User: How can a nanobody grip a surface that mixes exposed hydrophobic side chains with charged and polar ones? The target is a pentapeptide repeat-containing protein from Xanthomonas.

Target: MGEQVIRIQCQDGNVLELPVDVLAKADFTGGNFHRAVFTQENLEESDFSDADLRGSLLDGANLRRGVLKGARLMNALLVNAVMEGCDLRNSSLVGAVLDGADLRNSDLSDADIAFSSLKKADVRGAKFLCKRIESADLQGLVFDEATIFPDGWVPGRGMLE

Starting nanobody: EVQLVESGGGLVQPGGSLRLSCAASGVTSPPDLTGWFRQAPGKGREFVATHQLFLFGSRTNYADSVKGRFTISRDNAGNSVYLQMNSLRAEDTAVYYCLFAVEDEENPYGLDEYWGQGTQVTVSS

Structure prediction before any mutation:
């Protein structure tokens, strides 16, 4: 039985008491994690659909095969996060920092990445069909022939007129 | 109503310097994200620099074309953002726009994005 409580710090001094034994494979749908500190936590296969993750710290977190559909990740820190196979459809990543993140085989269809940084992020095999790609910093983005980019956008050249 | 006013543009020779300022009014809290974008004639608006404030510190980010020459900063109150532009080149000629992106408690699904009207920078010998 899930009798244990995991305590997660928030940057504002609040503490979230999550009634789970482990953070992996957890149902966090619609949850409020505004400015929560998940640095280096194991969140593998957890469901954050429609969750509020604004300003959260997820640097180095393991989100492999996580569900983040419709998640609000505005201003979140995801430096070096493991996000392979993540479902990020319709999420907001506005202002998020994903430098060095592993996004292989993830689905970013309709995700808004304006003002975000994905320096050296790995998007091999990803559906990188995001909105407002021209407003993001993609310096050093790692991609392959399986990566799908938005219509009219070409790596290294930006949006075609 | 939030209003952003850019200033500090002008005509400068190659190798010169300019300091752009962007002053916000009507802001109820300091934005977590500010930045500068520019638009040259016949081109789309492009990223120049951003400053992002976290509780534990801040991050700056620069386009490769300006790194080492431009410096973004903001005042302690957070209502003004600056771009120090050194070693200016003809390629830096553009209208420069500042951006404030602000969380809105009444719109949790997005950031409210405010843009200035732009300030012209012309680098010409």
């Amino acid at each position: 039985m899930g009798e244990q409580v995991i305590r997660i710090q928030c940057q504002d001094g609040n503490v979230l008491e999550l009634p789970v034994d482990v953070l992996a494979k957890a149902d966090f749908t619609g949850g409020n994690f505004h400015r929560a500190v998940f640095t280096q936590e194991n969140l593998e296969e957890s469901d954050f659909s429609d969750a509020d993750l604004r300003g959260s710290l997820l640097d180095g977190a393991n989100l492999r095969r996580g569900v983040l559909k419709g998640a609000r990740l505005m201003n979140a820190l995801l430096v070096n996060a493991v996000m392979e196979g993540c479902d990020l459809r319709n999420s907001s990543l506005v202002g998020a920092v994903l430098d060095g993140a592993d996004l292989r085989n993830s689905d970013l269809s309709d995700a808004d990445i304006a003002f975000s940084s994905l320096k050296k992020a790995d998007v091999r095999g990803a559906k990188f069909l995001c909105k407002r790609i021209e407003s993001a910093d993609l310096q050093g983005l790692v991609f392959d022939e399986a990566t799908i980019f938005p219509d009219g956008w070409v790596p290294g050249r930006g949006m075609l007129e | 109503e939030v209003q952003l006013v850019e200033s500090g543009g002008g005509l400068v020779q190659p190798g010169g310097s300019l300091r752009l300022s962007c002053a916000a009014s009507g802001v109820t809290s300091p934005p977590d994200l500010t930045g500068w974008f520019r638009q040259a004639p016949g081109k789309g608006r492009e990223f120049v620099a951003t400053h992002q404030l976290f509780l534990f510190g801040s991050r700056t980010n620069y386009a490769d074309s300006v790194k080492g020459r431009f410096t973004i900063s903001r005042d302690n109150a957070g209502n003004s953002v600056y771009l120090q532009m050194n070693s200016l080149r003809a390629e830096d000629t553009a209208v420069y726009y500042c951006l404030f992106a602000v969380e809105d408690e009444e719109n949790p699904y997005g950031l409210d994005e405010y843009w200035g009207q732009g300030t012209q920078v012309t680098v010409s010998s």

Reply: It has to cover the greasy patches while giving any polar groups it buries a partner. All structures and binding changes here are computed, not measured in the lab. Numbering is sequential along each chain, and residues are the nanobody's unless marked as the target's.

User: Does the D104S variant, in CDR3, retain, exceed or fall short of the starting design's binding?

Reply: It is predicted to exceed it, and becomes the working design. Neither side chain steadily touches the target. Framework N61 gains a hydrogen bond to target S117, but the contacts offer no clear explanation.

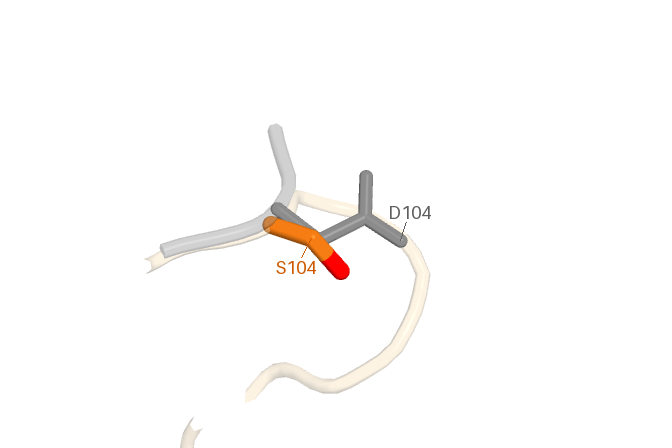
D104S with no target residue near enough to draw; close-ups show old side chains gray, new ones orange and target residues blue. Only one of the repeated predictions is pictured each time, with dashes for its possible hydrogen bonds; the text follows the consensus of the predictions, so the two can differ.

User: Do F54L and L55Y, in CDR2, reduce affinity?

Reply: No, predicted affinity increases, and both carry forward. Leucine packs against target L77 as phenylalanine did. Position 55, which touched only target Q11, now also reaches target D12 and R35. Tyrosine's polar-tipped ring plausibly suits that patch, though neither mutation is tested alone.

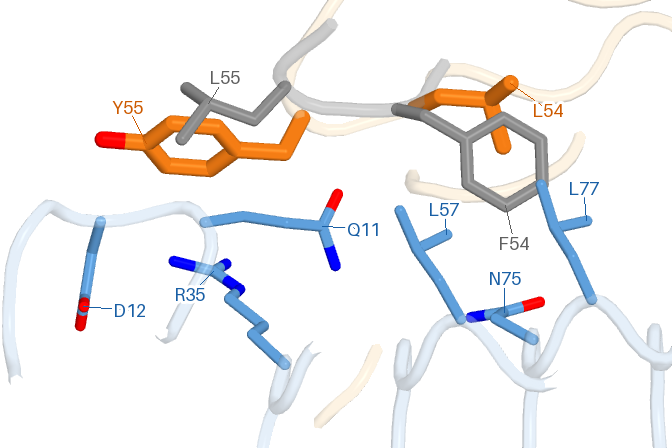
L55Y and F54L with target Q11, D12, R35 and L77.

User: Is the variant with D32L in CDR1 and L111Y in CDR3 going to bind worse?

Reply: Yes, it is predicted to, so the working design stands. L32 rests on target N75, which aspartate only grazed. Y111 keeps leucine's packing on target M74 and V94 and adds hydrogen bonds to target D112 and R132. Losses elsewhere, including E103's salt bridge to target R54, may outweigh this.

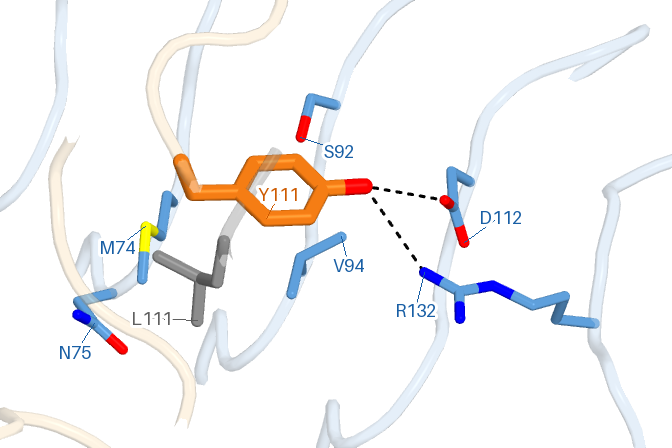
L111Y with target M74, V94, D112 and R132.

User: How does Q52N with F56W, in CDR2, compare with the working design?

Reply: Its predicted binding falls short. The shorter N52 keeps glutamine's hydrogen bond to the target G95 backbone but loses the one to target N75. W56 trades packing on target Q11 for a backbone hydrogen bond and lies against target L57 and L77, while L54 leaves that L77. Either mutation could be responsible.

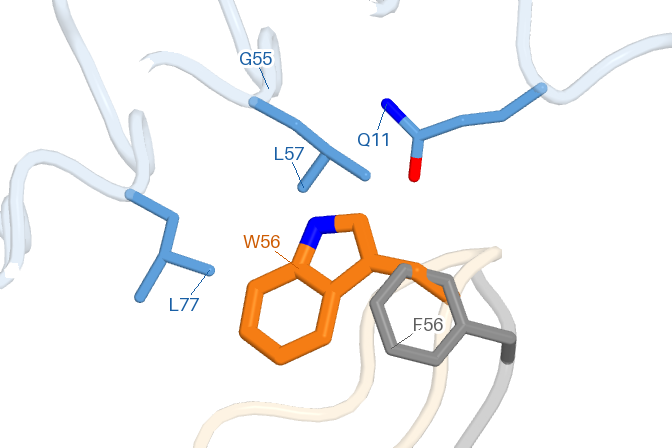
F56W with target Q11, L57 and L77.

User: Do Y109D and L111Y, in CDR3, reduce affinity?

Reply: No, computed affinity holds about steady, and neither is kept. D109 gives up tyrosine's packing on target R72 and its backbone hydrogen bond to target S92. Y111 again bonds to target D112 and R132, so loss and gain may cancel.

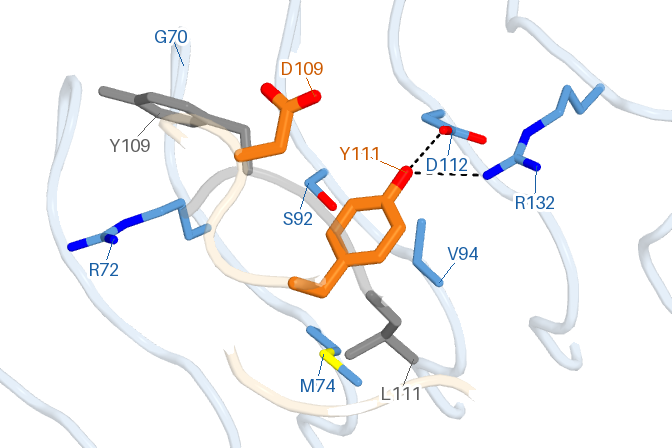
L111Y and Y109D with target R72, S92, D112 and R132.

User: Will F56L in CDR2 with P108D in CDR3 bind worse?

Reply: Yes, in the prediction. The smaller L56 hardly reaches target Q11, where phenylalanine packed, and D108 loses proline's backbone hydrogen bond to target R72. Proline's rigidity may help position this loop.

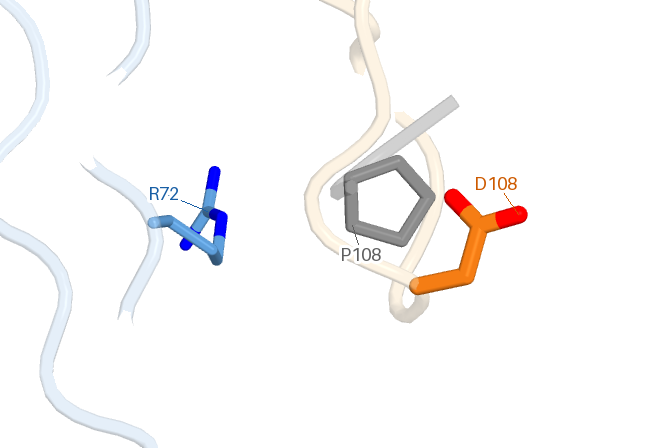
P108D with target R72.

User: Does L54T with Y55F, in CDR2, match the working design?

Reply: It is expected to fall short. T54 still meets target L77, but F55 keeps only target Q11, losing target D12 and R35. That suggests the tyrosine hydroxyl helps, although the smaller threonine may share the blame.

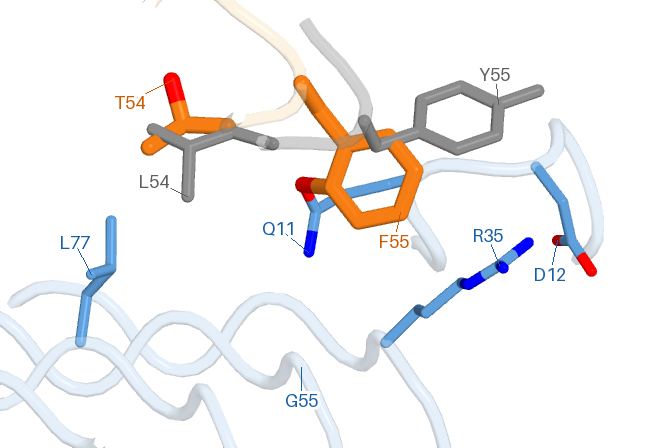
Y55F and L54T with target Q11, D12, R35 and L77.

User: Do Q52M in CDR2 and L99A in CDR3 reduce affinity?

Reply: Yes, predicted affinity drops sharply. M52 touches target N75 but cannot reproduce glutamine's hydrogen bonds to it and the target G95 backbone. A99 still contacts target F115, with much less hydrophobic surface than leucine. Both losses could matter.

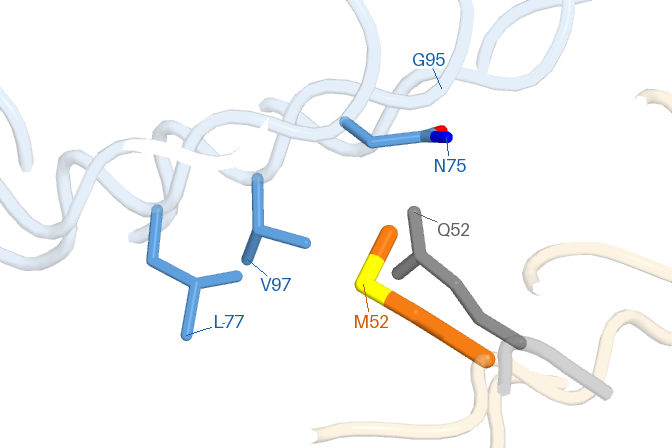
Q52M with target N75 and G95.

User: Is L33K in CDR1 with F56W in CDR2 going to bind worse?

Reply: Yes, far worse as modelled. Leucine packed on target F115, whereas lysine hydrogen-bonds to the backbone of target G95 and F115, which may not repay burying a charge. W56 loses phenylalanine's contact with target Q11 and finds no steady replacement.

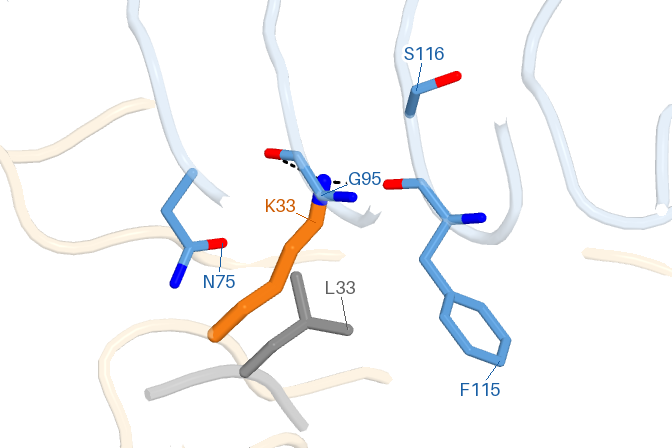
L33K with target G95 and F115.

User: Where does A101V, in CDR3, leave binding?

Reply: Below the working design's, by prediction. Valine reaches target F115, which alanine did not, but P108 and Y109 lose their backbone hydrogen bonds to target R72 and S92. The branched side chain may displace the loop.

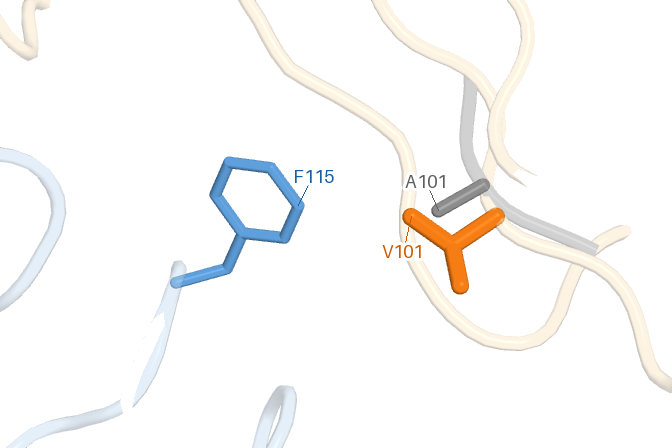
A101V with target F115.

User: Does Y109D alone reduce affinity?

Reply: Yes, computed affinity decreases. Aspartate only brushes target R72 and S92, where tyrosine packed and made a backbone hydrogen bond, and it forms no salt bridge. Since this mutation broke even alongside L111Y, Y111 probably compensated there.

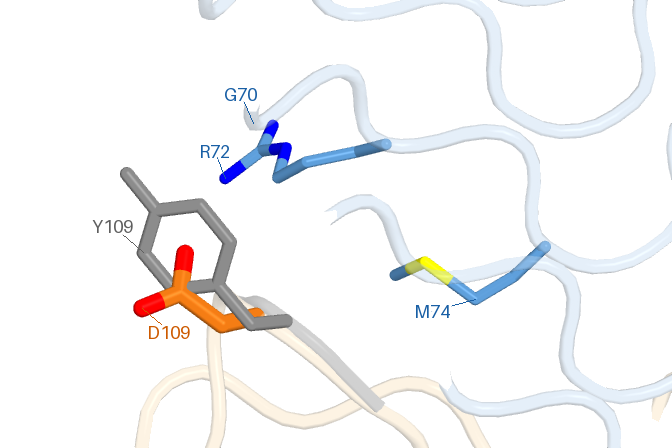
Y109D with target R72 and M74.

User: Will L54I in CDR2, with P108Y, G110Q and L111W in CDR3, bind worse?

Reply: Yes, it is predicted to. I54 loosens leucine's contact with target L77, Y108 swaps a backbone hydrogen bond to target R72 for packing, and Q110, like glycine, only skims the surface. W111 leaves target M74 and spreads toward target F115. No single cause can be separated.

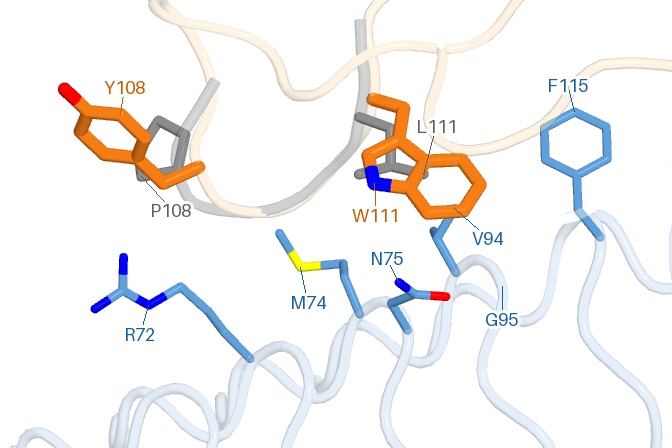
L111W and P108Y with target R72, M74, V94 and F115.

User: Does Y109F, in CDR3, retain the working design's binding?

Reply: Its modelled binding falls short. The backbone hydrogen bond to target S92 survives, but packing on target R72 goes. The hydroxyl may help seat the ring against that arginine.

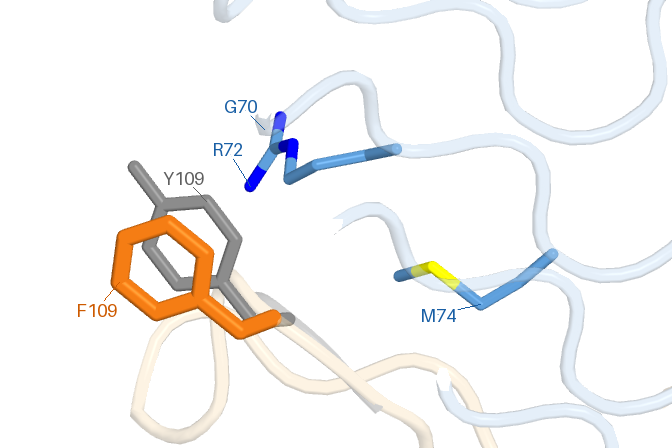
Y109F with target R72 and M74.

User: Do R59K in CDR2 and L99H in CDR3 reduce affinity?

Reply: Yes, predicted affinity falls steeply. K59 loses arginine's packing on target V97 despite keeping the charge. H99 still meets target F115 but is more polar than leucine, possibly a poor fit there.

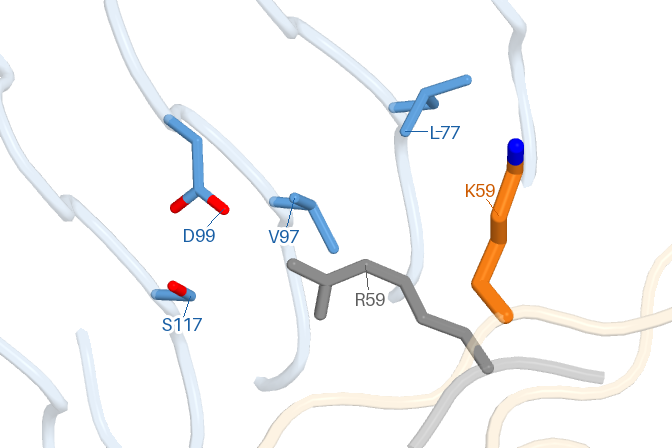
R59K with target V97 and S117.

User: Is Y55E in CDR2, with E105W, P108L and E113D in CDR3, going to bind worse?

Reply: Yes, far worse in the prediction, with no reliable placement on the target. Previously, Y55 covered target Q11, D12 and R35, P108 bonded to target R72, E113 paired with target R132, and E105 had no steady partner. Without a dependable structure, the cause stays open.

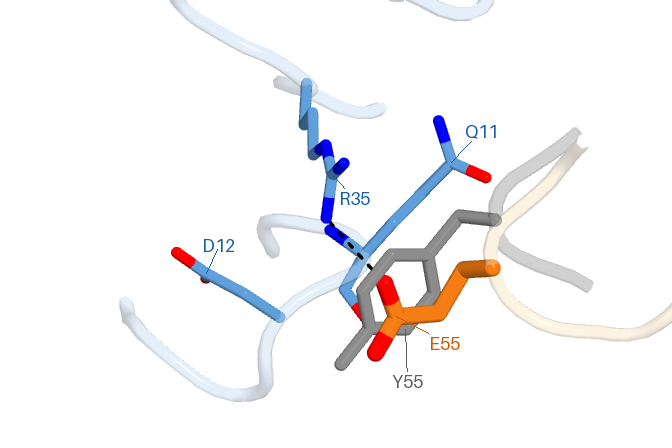
Y55E with target Q11, D12 and R35.

User: How do D32L and L33I in CDR1, with E105D and L111Y in CDR3, compare with the working design?

Reply: Predicted binding exceeds it, and all four carry forward. The nanobody shifts its pose. L32 now packs on target M74 and N75, and I33 adds target M74 and V94 to leucine's contact with target F115. D105 forms a salt bridge to target R54 that glutamate lacked, while Y111 hydrogen-bonds to target D112 and R132. D32L with L111Y fared worse before, so L33I, E105D or both appear to make the difference.

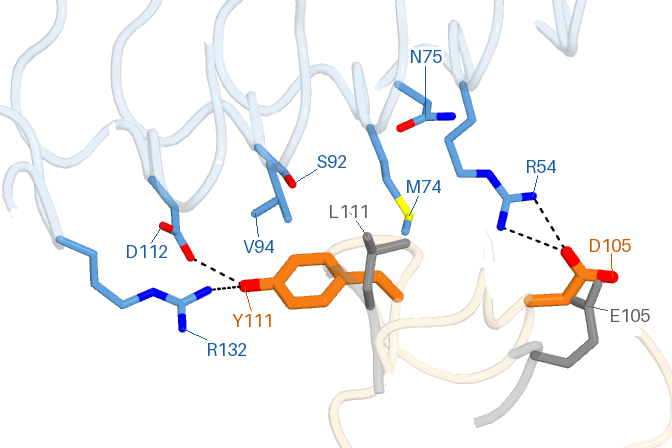
L111Y and E105D with target R54, M74, V94, D112 and R132.

User: Which design is best overall, and what does this target want?

Reply: That last variant, predicted to bind far better than the start, with a confidently modelled interface.

Final nanobody: EVQLVESGGGLVQPGGSLRLSCAASGVTSPPLITGWFRQAPGKGREFVATHQLLYFGSRTNYADSVKGRFTISRDNAGNSVYLQMNSLRAEDTAVYYCLFAVESDENPYGYDEYWGQGTQVTVSS

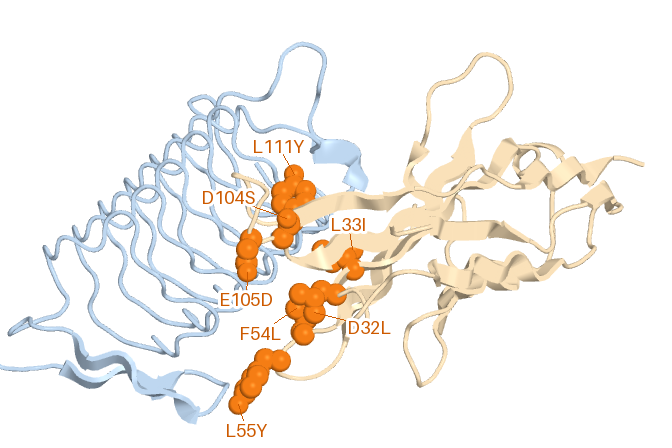
The final complex, target pale blue and nanobody pale orange, with side chains that differ from the start as orange spheres.

The predictions favor hydrophobic cover for target M74, V94 and F115, supplied by L32, I33, L99 and framework F37. Y111 joins that cover while hydrogen-bonding to target D112 and R132. Around it, they favor Q52's amide reaching target N75 and G95, aromatic Y55 and F56 over target Q11, L57 and L77, arginine at 59, and acidic D105 and E113 opposite target R54 and R132.

They disfavor extra bulk at 101 and, in the earlier pose, aspartate or phenylalanine at 109. Lysine at 33, alanine or histidine at 99, and replacements for Q52, F56 or P108 also look unfavorable, though each was tried only in combination. Extra contacts alone are a poor guide, since the same mutations can lose in one setting and belong to the best design in another.